The site on the bacterial Immunity protein 70 poses a mixed chemical problem: it combines aromatic side chains, which are costly to leave in water, with acidic ones, which are costly to bury without a partner. The binder is a 117-residue nanobody, which approaches this surface with its loops CDR1, CDR2 and CDR3.

Target sequence: MSVGLMVGYNWWTIGEGSLFNSFFSTIFIRLENNEWGSRYPVIMNKLYWGDVPFESVERGIEELLSIIEELKKFLPQDVIWDFEDLSLTPPWGNNIAEHITNLSHYFITSSGKDLIEVLLTSFRFALEHGQNVSVKSI

Starting nanobody: QVQLQESGGGLVQAGGSLRLSCKASGITLSNYFTTWYRQAPGKERELVALINPGDITETVDSVKGRFTISRDNVQNTVYLEMNNLKPEDTAVYYCNARRNSWSEEYWGQGTQVTVSS

The predicted pose of the binder on its target:
């Protein structure tokens, strides 16, 4: 299942839903110590569900920036593929590009872009235009 | 293999109370957005209440203050406590679980709630 972000009539591609889920899984386990939404409620409760109302967008940007800084502290092997089954690993295993040295730039969209930068770009666009951010599947 | 089983429906007089249960097997509800929907005869299915993995709840305006959703992680069960019931609350109530809006969803078979005037 392929997913992306919709803001008004604008689209930002993410890719496989499982990849996107791994981003949230990693935040839950590594940054929130198994306490869902305790540090990043906009990302974990609004974005993960699939709809970020405009009034939450600015806080969402602050959360994403904090997530980037915290993820720098983790090695690629610290990724959590699926929070519901910790025995699962990413399909590419340990075949990680040499320039990816930590989790802050580990998540790559199907179009080859940094996932967290795509999220920031879409959120900043939404903030500027007074709009919600929605996750859609195709 | 995944099953959601609703229970607790029945016939009750207006002003009365019921507590619905949704017991899950094959998934752990604390990892899921769990939602109660209802469908009255001849009407579209509508969202009533939801609880997320972080224990944040939402209820639709028409039942706000009267219905409460909660989760018991030990029993792997989500409840809908319905107070001050009105005839317009009469419907089949369905439990739904999914991780998020782009993942597979699971439905129970529904439980009938009938509120007599």
């Amino acid at each position: 299942m392929s997913v992306g972000l919709m803001v008004g009539y604008n689209w930002w591609t993410i890719g496989e839903g499982s990849l996107f889920n791994s981003f949230f899984s990693t935040i839950f386990i590594r940054l929130e110590n198994n306490e869902w939404g305790s540090r990043y409620p906009v990302i974990m409760n609004k974005l993960y569900w699939g709809d970020v109302p405009f009034e939450s967008v600015e806080r969402g940007i602050e959360e994403l920036l904090s997530i980037i800084e915290e993820l720098k502290k983790f090695l690629p092997q610290d990724v959590i593929w699926d929070f519901e089954d910790l025995s699962l690993t990413p399909p590419w295993g340990n075949n990680i590009a040499e320039h990816i040295t930590n989790l802050s730039h580990y998540f790559i969209t199907s179009s080859g872009k940094d996932l967290i930068e795509v999220l920031l770009t879409s959120f900043r666009f939404a903030l500027e235009h007074g709009q919600n951010v929605s996750v859609k599947s195709i | 293999q995944v099953q959601l089983q609703e229970s607790g429906g029945g016939l009750v007089q207006a002003g009365g109370s019921l507590r619905l249960s949704c017991k899950a097997s094959g998934i752990t509800l604390s990892n899921y957005f769990t939602t109660w929907y209802r469908q009255a005869p001849g009407k579209e299915r509508e969202l009533v209440a939801l609880i997320n993995p972080g224990d944040i709840t939402e209820t639709v305006d028409s039942v706000k203050g009267r219905f409460t959703i909660s989760r018991d992680n030990v029993q792997n069960t989500v409840y809908l406590e319905m107070n001050n019931l009105k005839p317009e609350d009469t419907a089949v109530y369905y439990c739904n679980a999914r991780r998020n809006s782009w993942s597979e969803e699971y439905w129970g078979q529904g439980t009938q709630v009938t509120v007599s005037s």

All structures here are predicted, and every outcome is computed from those models rather than measured. Residues are numbered sequentially along each chain, not by an antibody scheme. Each round makes replacements in the best nanobody so far, the incumbent, and is judged against it.

## Round 1: Y32R

Y32, in CDR1, rests against target E84. Replacing it with arginine is predicted to strengthen binding, and the variant becomes the incumbent. R32 forms a salt bridge with E84, probably suiting the carboxylate better than a neutral ring does. The gain comes despite the loss of a hydrogen bond from binder N100 to target Y48.

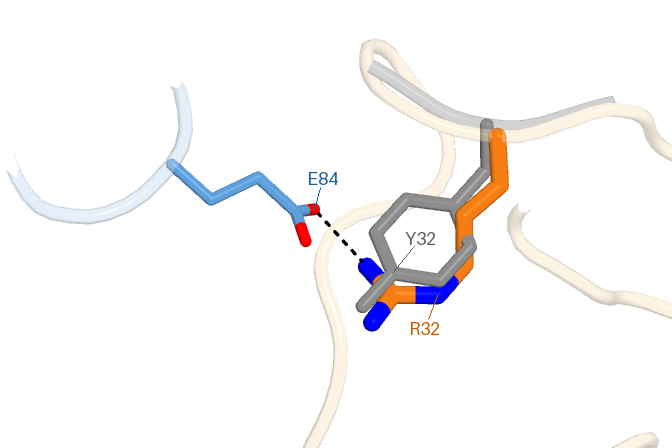
Y32R beside target E84, with the old side chain in gray, the new one in orange and target residues in blue. Each close-up shows one of several predicted models, with close polar atoms joined by dashes; the description keeps to bonds found in a majority of the models.

## Round 2: R98Y and W102Y

Both replacements fall in CDR3, where R98 lies against target W49 and W102 contacts target V3, F20, Y48 and V135. The pair is predicted to be very harmful and is dropped. No reliable binding geometry emerges. Tyrosine may cover the hydrophobic patch less well than tryptophan, but either replacement could be responsible.

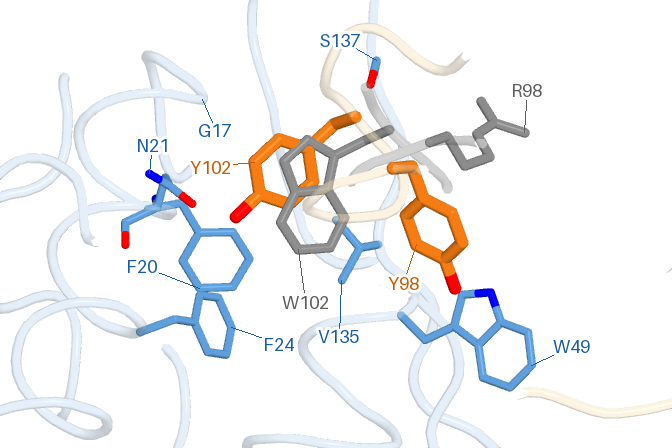
R98Y and W102Y, with target residues including F20, F24, W49 and V135.

## Round 3: R32S and P53L

R32 holds the salt bridge to target E84, while P53, in CDR2, meets target W36. Together the replacements are predicted to be neutral, so the incumbent stands. S32 has no steady partner, whereas L53 reaches target W36, Y48 and F83, and the hydrogen bond from binder N100 to target Y48 returns. Added hydrophobic contact may offset the lost charge pair, though neither change is tested alone.

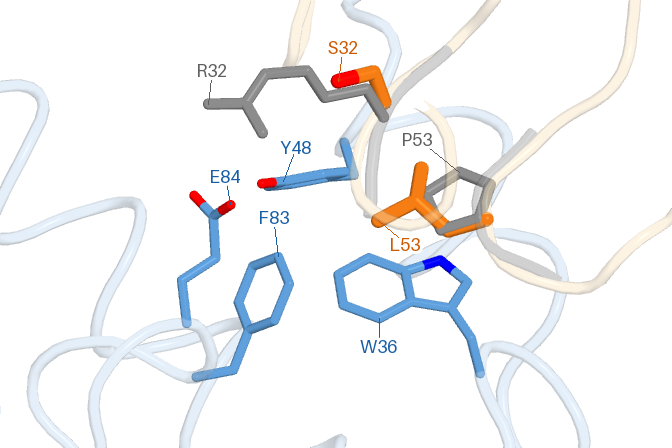
R32S and P53L, with target W36, Y48, F83 and E84.

## Round 4: I56V

I56, in CDR2, only grazes target N45. Predicted affinity is essentially unchanged with valine, which is not adopted. V56 is equally peripheral, so the missing carbon probably matters little. Elsewhere, binder N100 and W102 gain hydrogen bonds to target Y48 and the G17 backbone, respectively, while binder N100 and S101 lose packing against target W49.

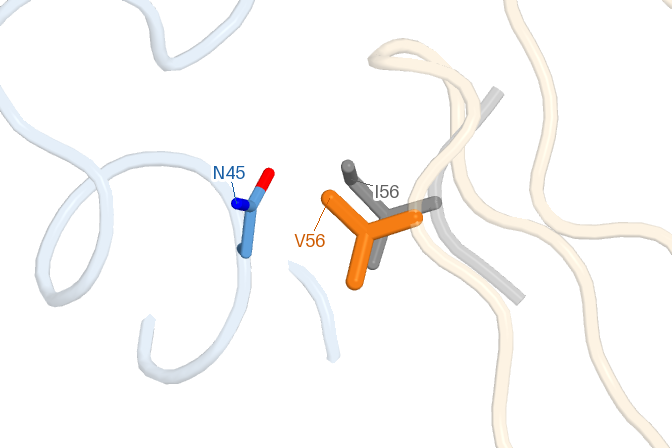
I56V beside target N45.

## Round 5: N100W

N100, in CDR3, sits against target Y48 and W49. Predicted affinity decreases sharply with tryptophan, and asparagine stays. The variant cannot be placed on the target with confidence. An indole might seem a natural partner for aromatic neighbors, but the position may not accommodate its shape.

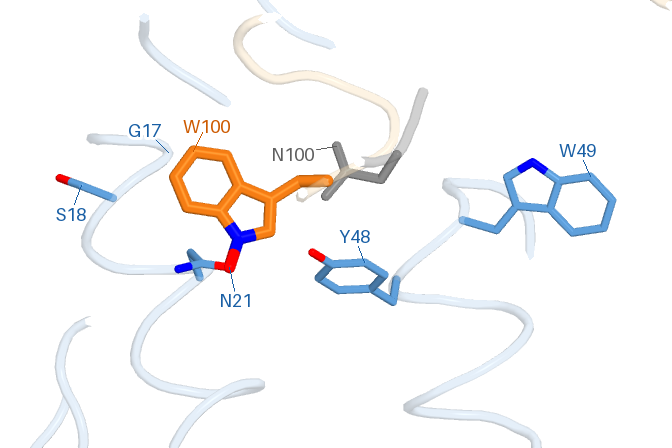
N100W, with target G17, N21, Y48 and W49.

## Round 6: F33H and R99D

F33, in CDR1, contacts target Y48 and W49. R99, in CDR3, lies against target N21, Y48 and E84 and forms salt bridges with D82 and E84. The combination is predicted to be strongly deleterious and is discarded. The modelled complex is too uncertain to show contacts. Aspartate would bring negative charge toward the target's acids, and histidine is smaller and more polar than phenylalanine, so both could contribute.

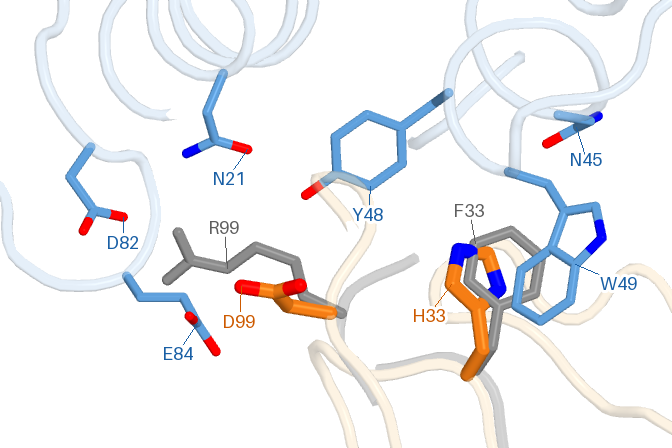
F33H and R99D laid onto the earlier design's pose, with target Y48, W49, D82 and E84.

## Round 7: F33I

Here F33, which leans on target Y48 and W49, is replaced alone. Isoleucine is predicted to weaken binding greatly, so phenylalanine remains. I33 makes no lasting contact, binder R98 and S101 lose their packing against target W49, and binder P53 shifts from target W36 to W49. Hydrophobicity alone appears insufficient: the flat ring probably fits the target's aromatics in a way that a branched chain cannot.

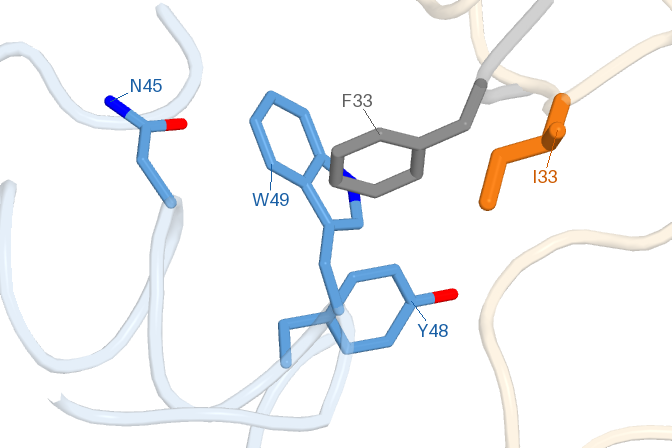
F33I, with target N45, Y48 and W49.

## Round 8: R99L and N100L

R99 pairs with target D82 and E84, and its neighbor N100 touches target Y48 and W49. Leucine at both positions is predicted to be very harmful, and the incumbent is retained. No dependable pose results. Leucine can supply neither arginine's charge nor asparagine's polar amide, but the two effects cannot be separated here.

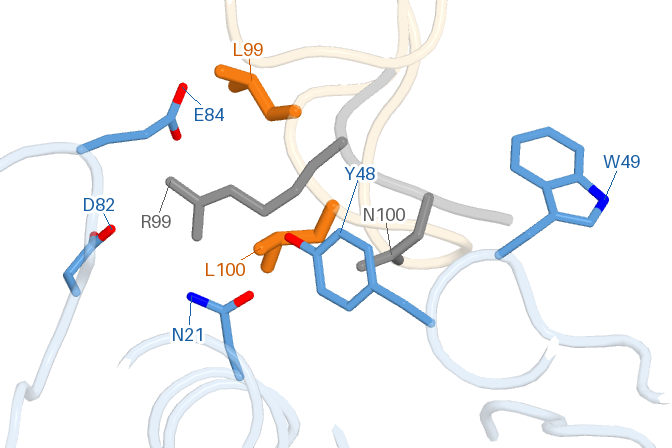
R99L and N100L laid onto the earlier design's pose, with target Y48, W49, D82 and E84.

## Round 9: G54K

G54, in CDR2, makes only glancing contact with target W36. Predicted affinity decreases with lysine, which is not kept. K54 merely brushes target N45, and binder P53 loses its contact with target W36. New hydrogen bonds from binder R99 to target N21 and from binder N100 to the target Y48 backbone do not compensate. Adding a side chain may disturb how this loop sits.

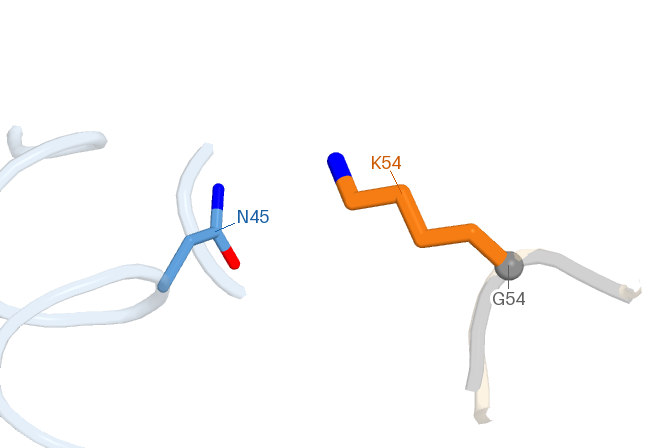
G54K beside target N45, with the old binder laid onto the new pose.

## Round 10: R99T and S101T

R99 bridges to target D82 and E84. S101, also in CDR3, rests on target W49 and hydrogen-bonds to its backbone through both main chain and side chain. The two threonines are predicted to weaken binding severely and are dropped. The model gives no trustworthy arrangement. Loss of the R99 charge is a plausible cause, although branching at position 101 could also interfere.

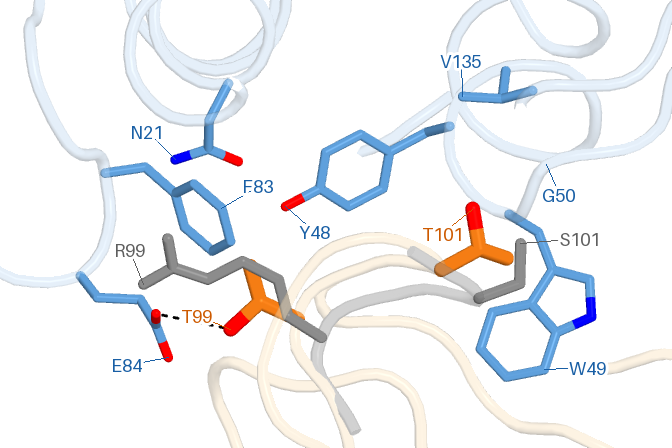
R99T and S101T, with target residues including N21, Y48, W49 and E84.

## Round 11: N31Y and S101R

N31, in CDR1, touches target F83 and E84, while S101 has its hydrogen bonds and packing with target W49. The pair is predicted to be beneficial, and both enter the incumbent. Y31 lies against target F28, W36 and F83. R101 gives up the serine's side-chain hydrogen bond but keeps the main-chain bond and the packing with W49. Broader aromatic contact could explain the gain, but neither replacement can be credited individually.

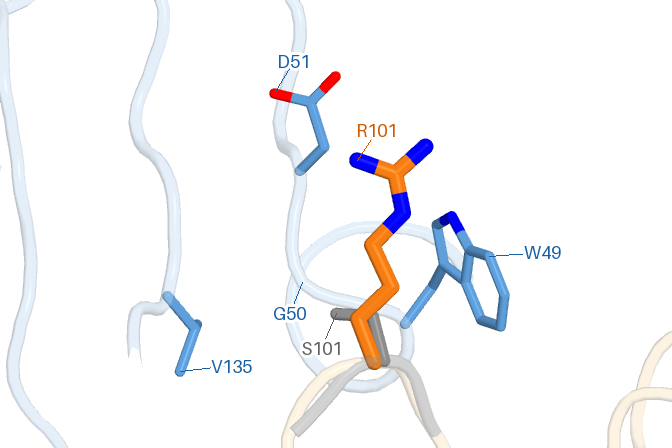
S101R, with target W49, G50, D51 and V135.

## Round 12: E104P

E104, in CDR3, has no regular partner on the target. Proline is predicted to be harmless but brings no gain, so glutamate stays. P104 likewise makes no steady contact, which suggests that the position lies outside the working interface.

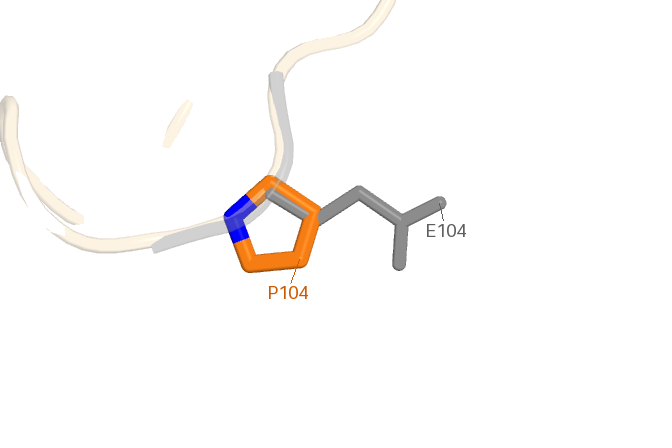
E104P, with no target residue near enough to be drawn.

## Round 13: N100I

N100 still lies against target Y48 and W49. Isoleucine is predicted to be strongly deleterious and is rejected. The variant finds no credible placement. Because isoleucine is much smaller than tryptophan, bulk alone seems unlikely to explain this position's sensitivity.

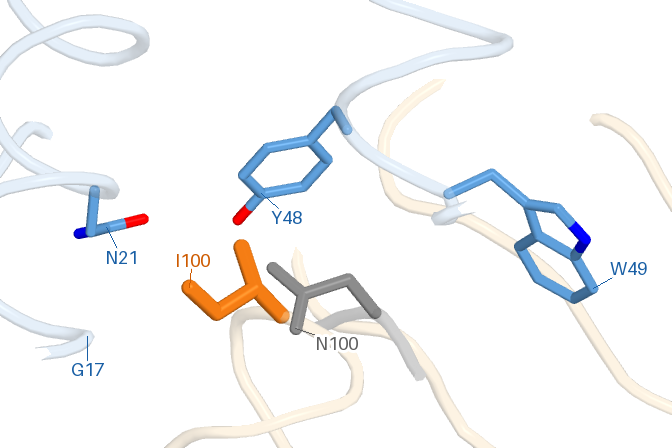
N100I, with target G17, N21, Y48 and W49.

## Round 14: N100T

Threonine, small and polar, now replaces N100 beside target Y48 and W49. Predicted affinity decreases steeply, leaving the incumbent in place. T100 still touches both residues, so the contacts do not explain the loss. Given the other variants here, asparagine's particular shape and amide may support the loop's conformation.

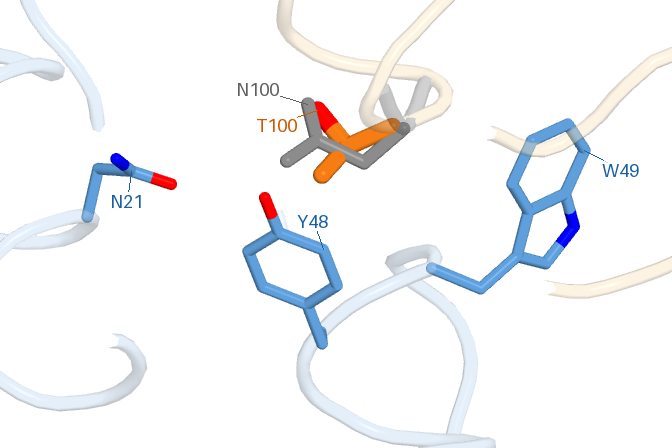
N100T, with target N21, Y48 and W49.

## Round 15: G54Y

G54, at the fringe of target W36, is replaced with tyrosine. This is predicted to be harmful, and glycine is retained. Y54 contacts and hydrogen-bonds to target W36 and N45, and binder R101 gains a salt bridge with target D51. However, binder Y31 and P53 lose target W36, and binder R98 loses target W49. As with lysine, a side chain here seems to displace more useful contacts.

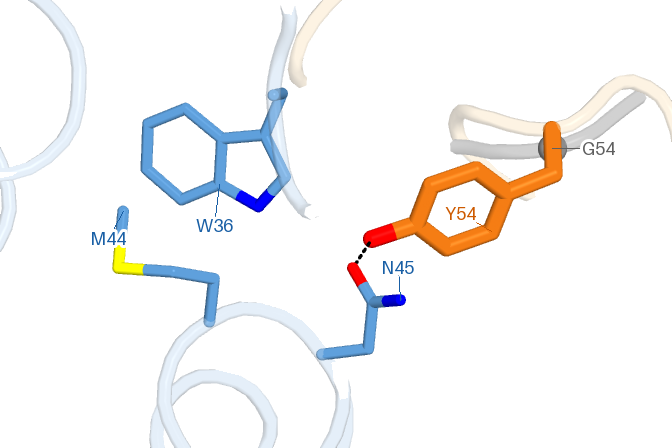
G54Y with target W36, M44 and N45, the old binder laid onto the new pose.

## The resulting design

The best design is the round 11 incumbent, carrying N31Y, Y32R and S101R. Its predicted binding is far stronger than that of the starting nanobody, though the modelled interface is only moderately confident.

Final nanobody: QVQLQESGGGLVQAGGSLRLSCKASGITLSYRFTTWYRQAPGKERELVALINPGDITETVDSVKGRFTISRDNVQNTVYLEMNNLKPEDTAVYYCNARRNRWSEEYWGQGTQVTVSS

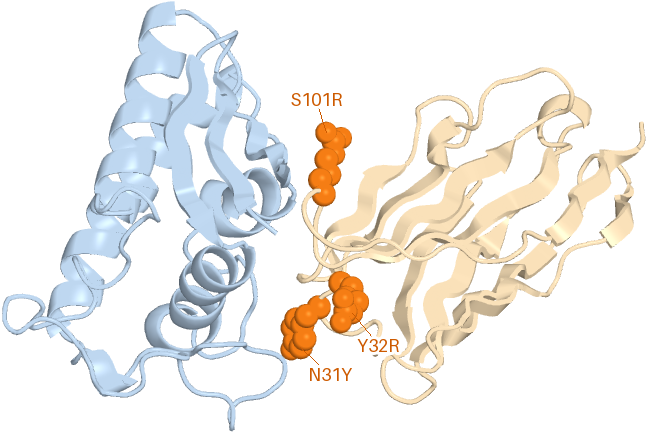
The whole final complex, with the target in pale blue, the binder in pale orange and the side chains that differ from the start as orange spheres.

## What the predictions favor

At target Y48 and W49, the predictions favor phenylalanine at binder position 33 and asparagine at 100, supported by R98 and a main-chain hydrogen bond from position 101. Target D82 and E84 call for positive charge: binder R99 pairs with both, and R32 with E84. Every variant lacking R99 is predicted to bind far more weakly, although each carries a second replacement.

Aromatic side chains cover the flanking hydrophobic patches. Binder W102 meets target V3, F20, F24 and V135, and binder Y31, favored together with R101, meets target F28, W36 and F83. In CDR2, N52 hydrogen-bonds to target N45 and P53 rests on target W36.

Binder positions 56 and 104 tolerate the replacements tried, without predicted benefit. The models argue against trading the ring at 33 for a branched chain, replacing N100, removing the charge at 99, or adding a long or bulky side chain at 54, even one that makes new contacts of its own.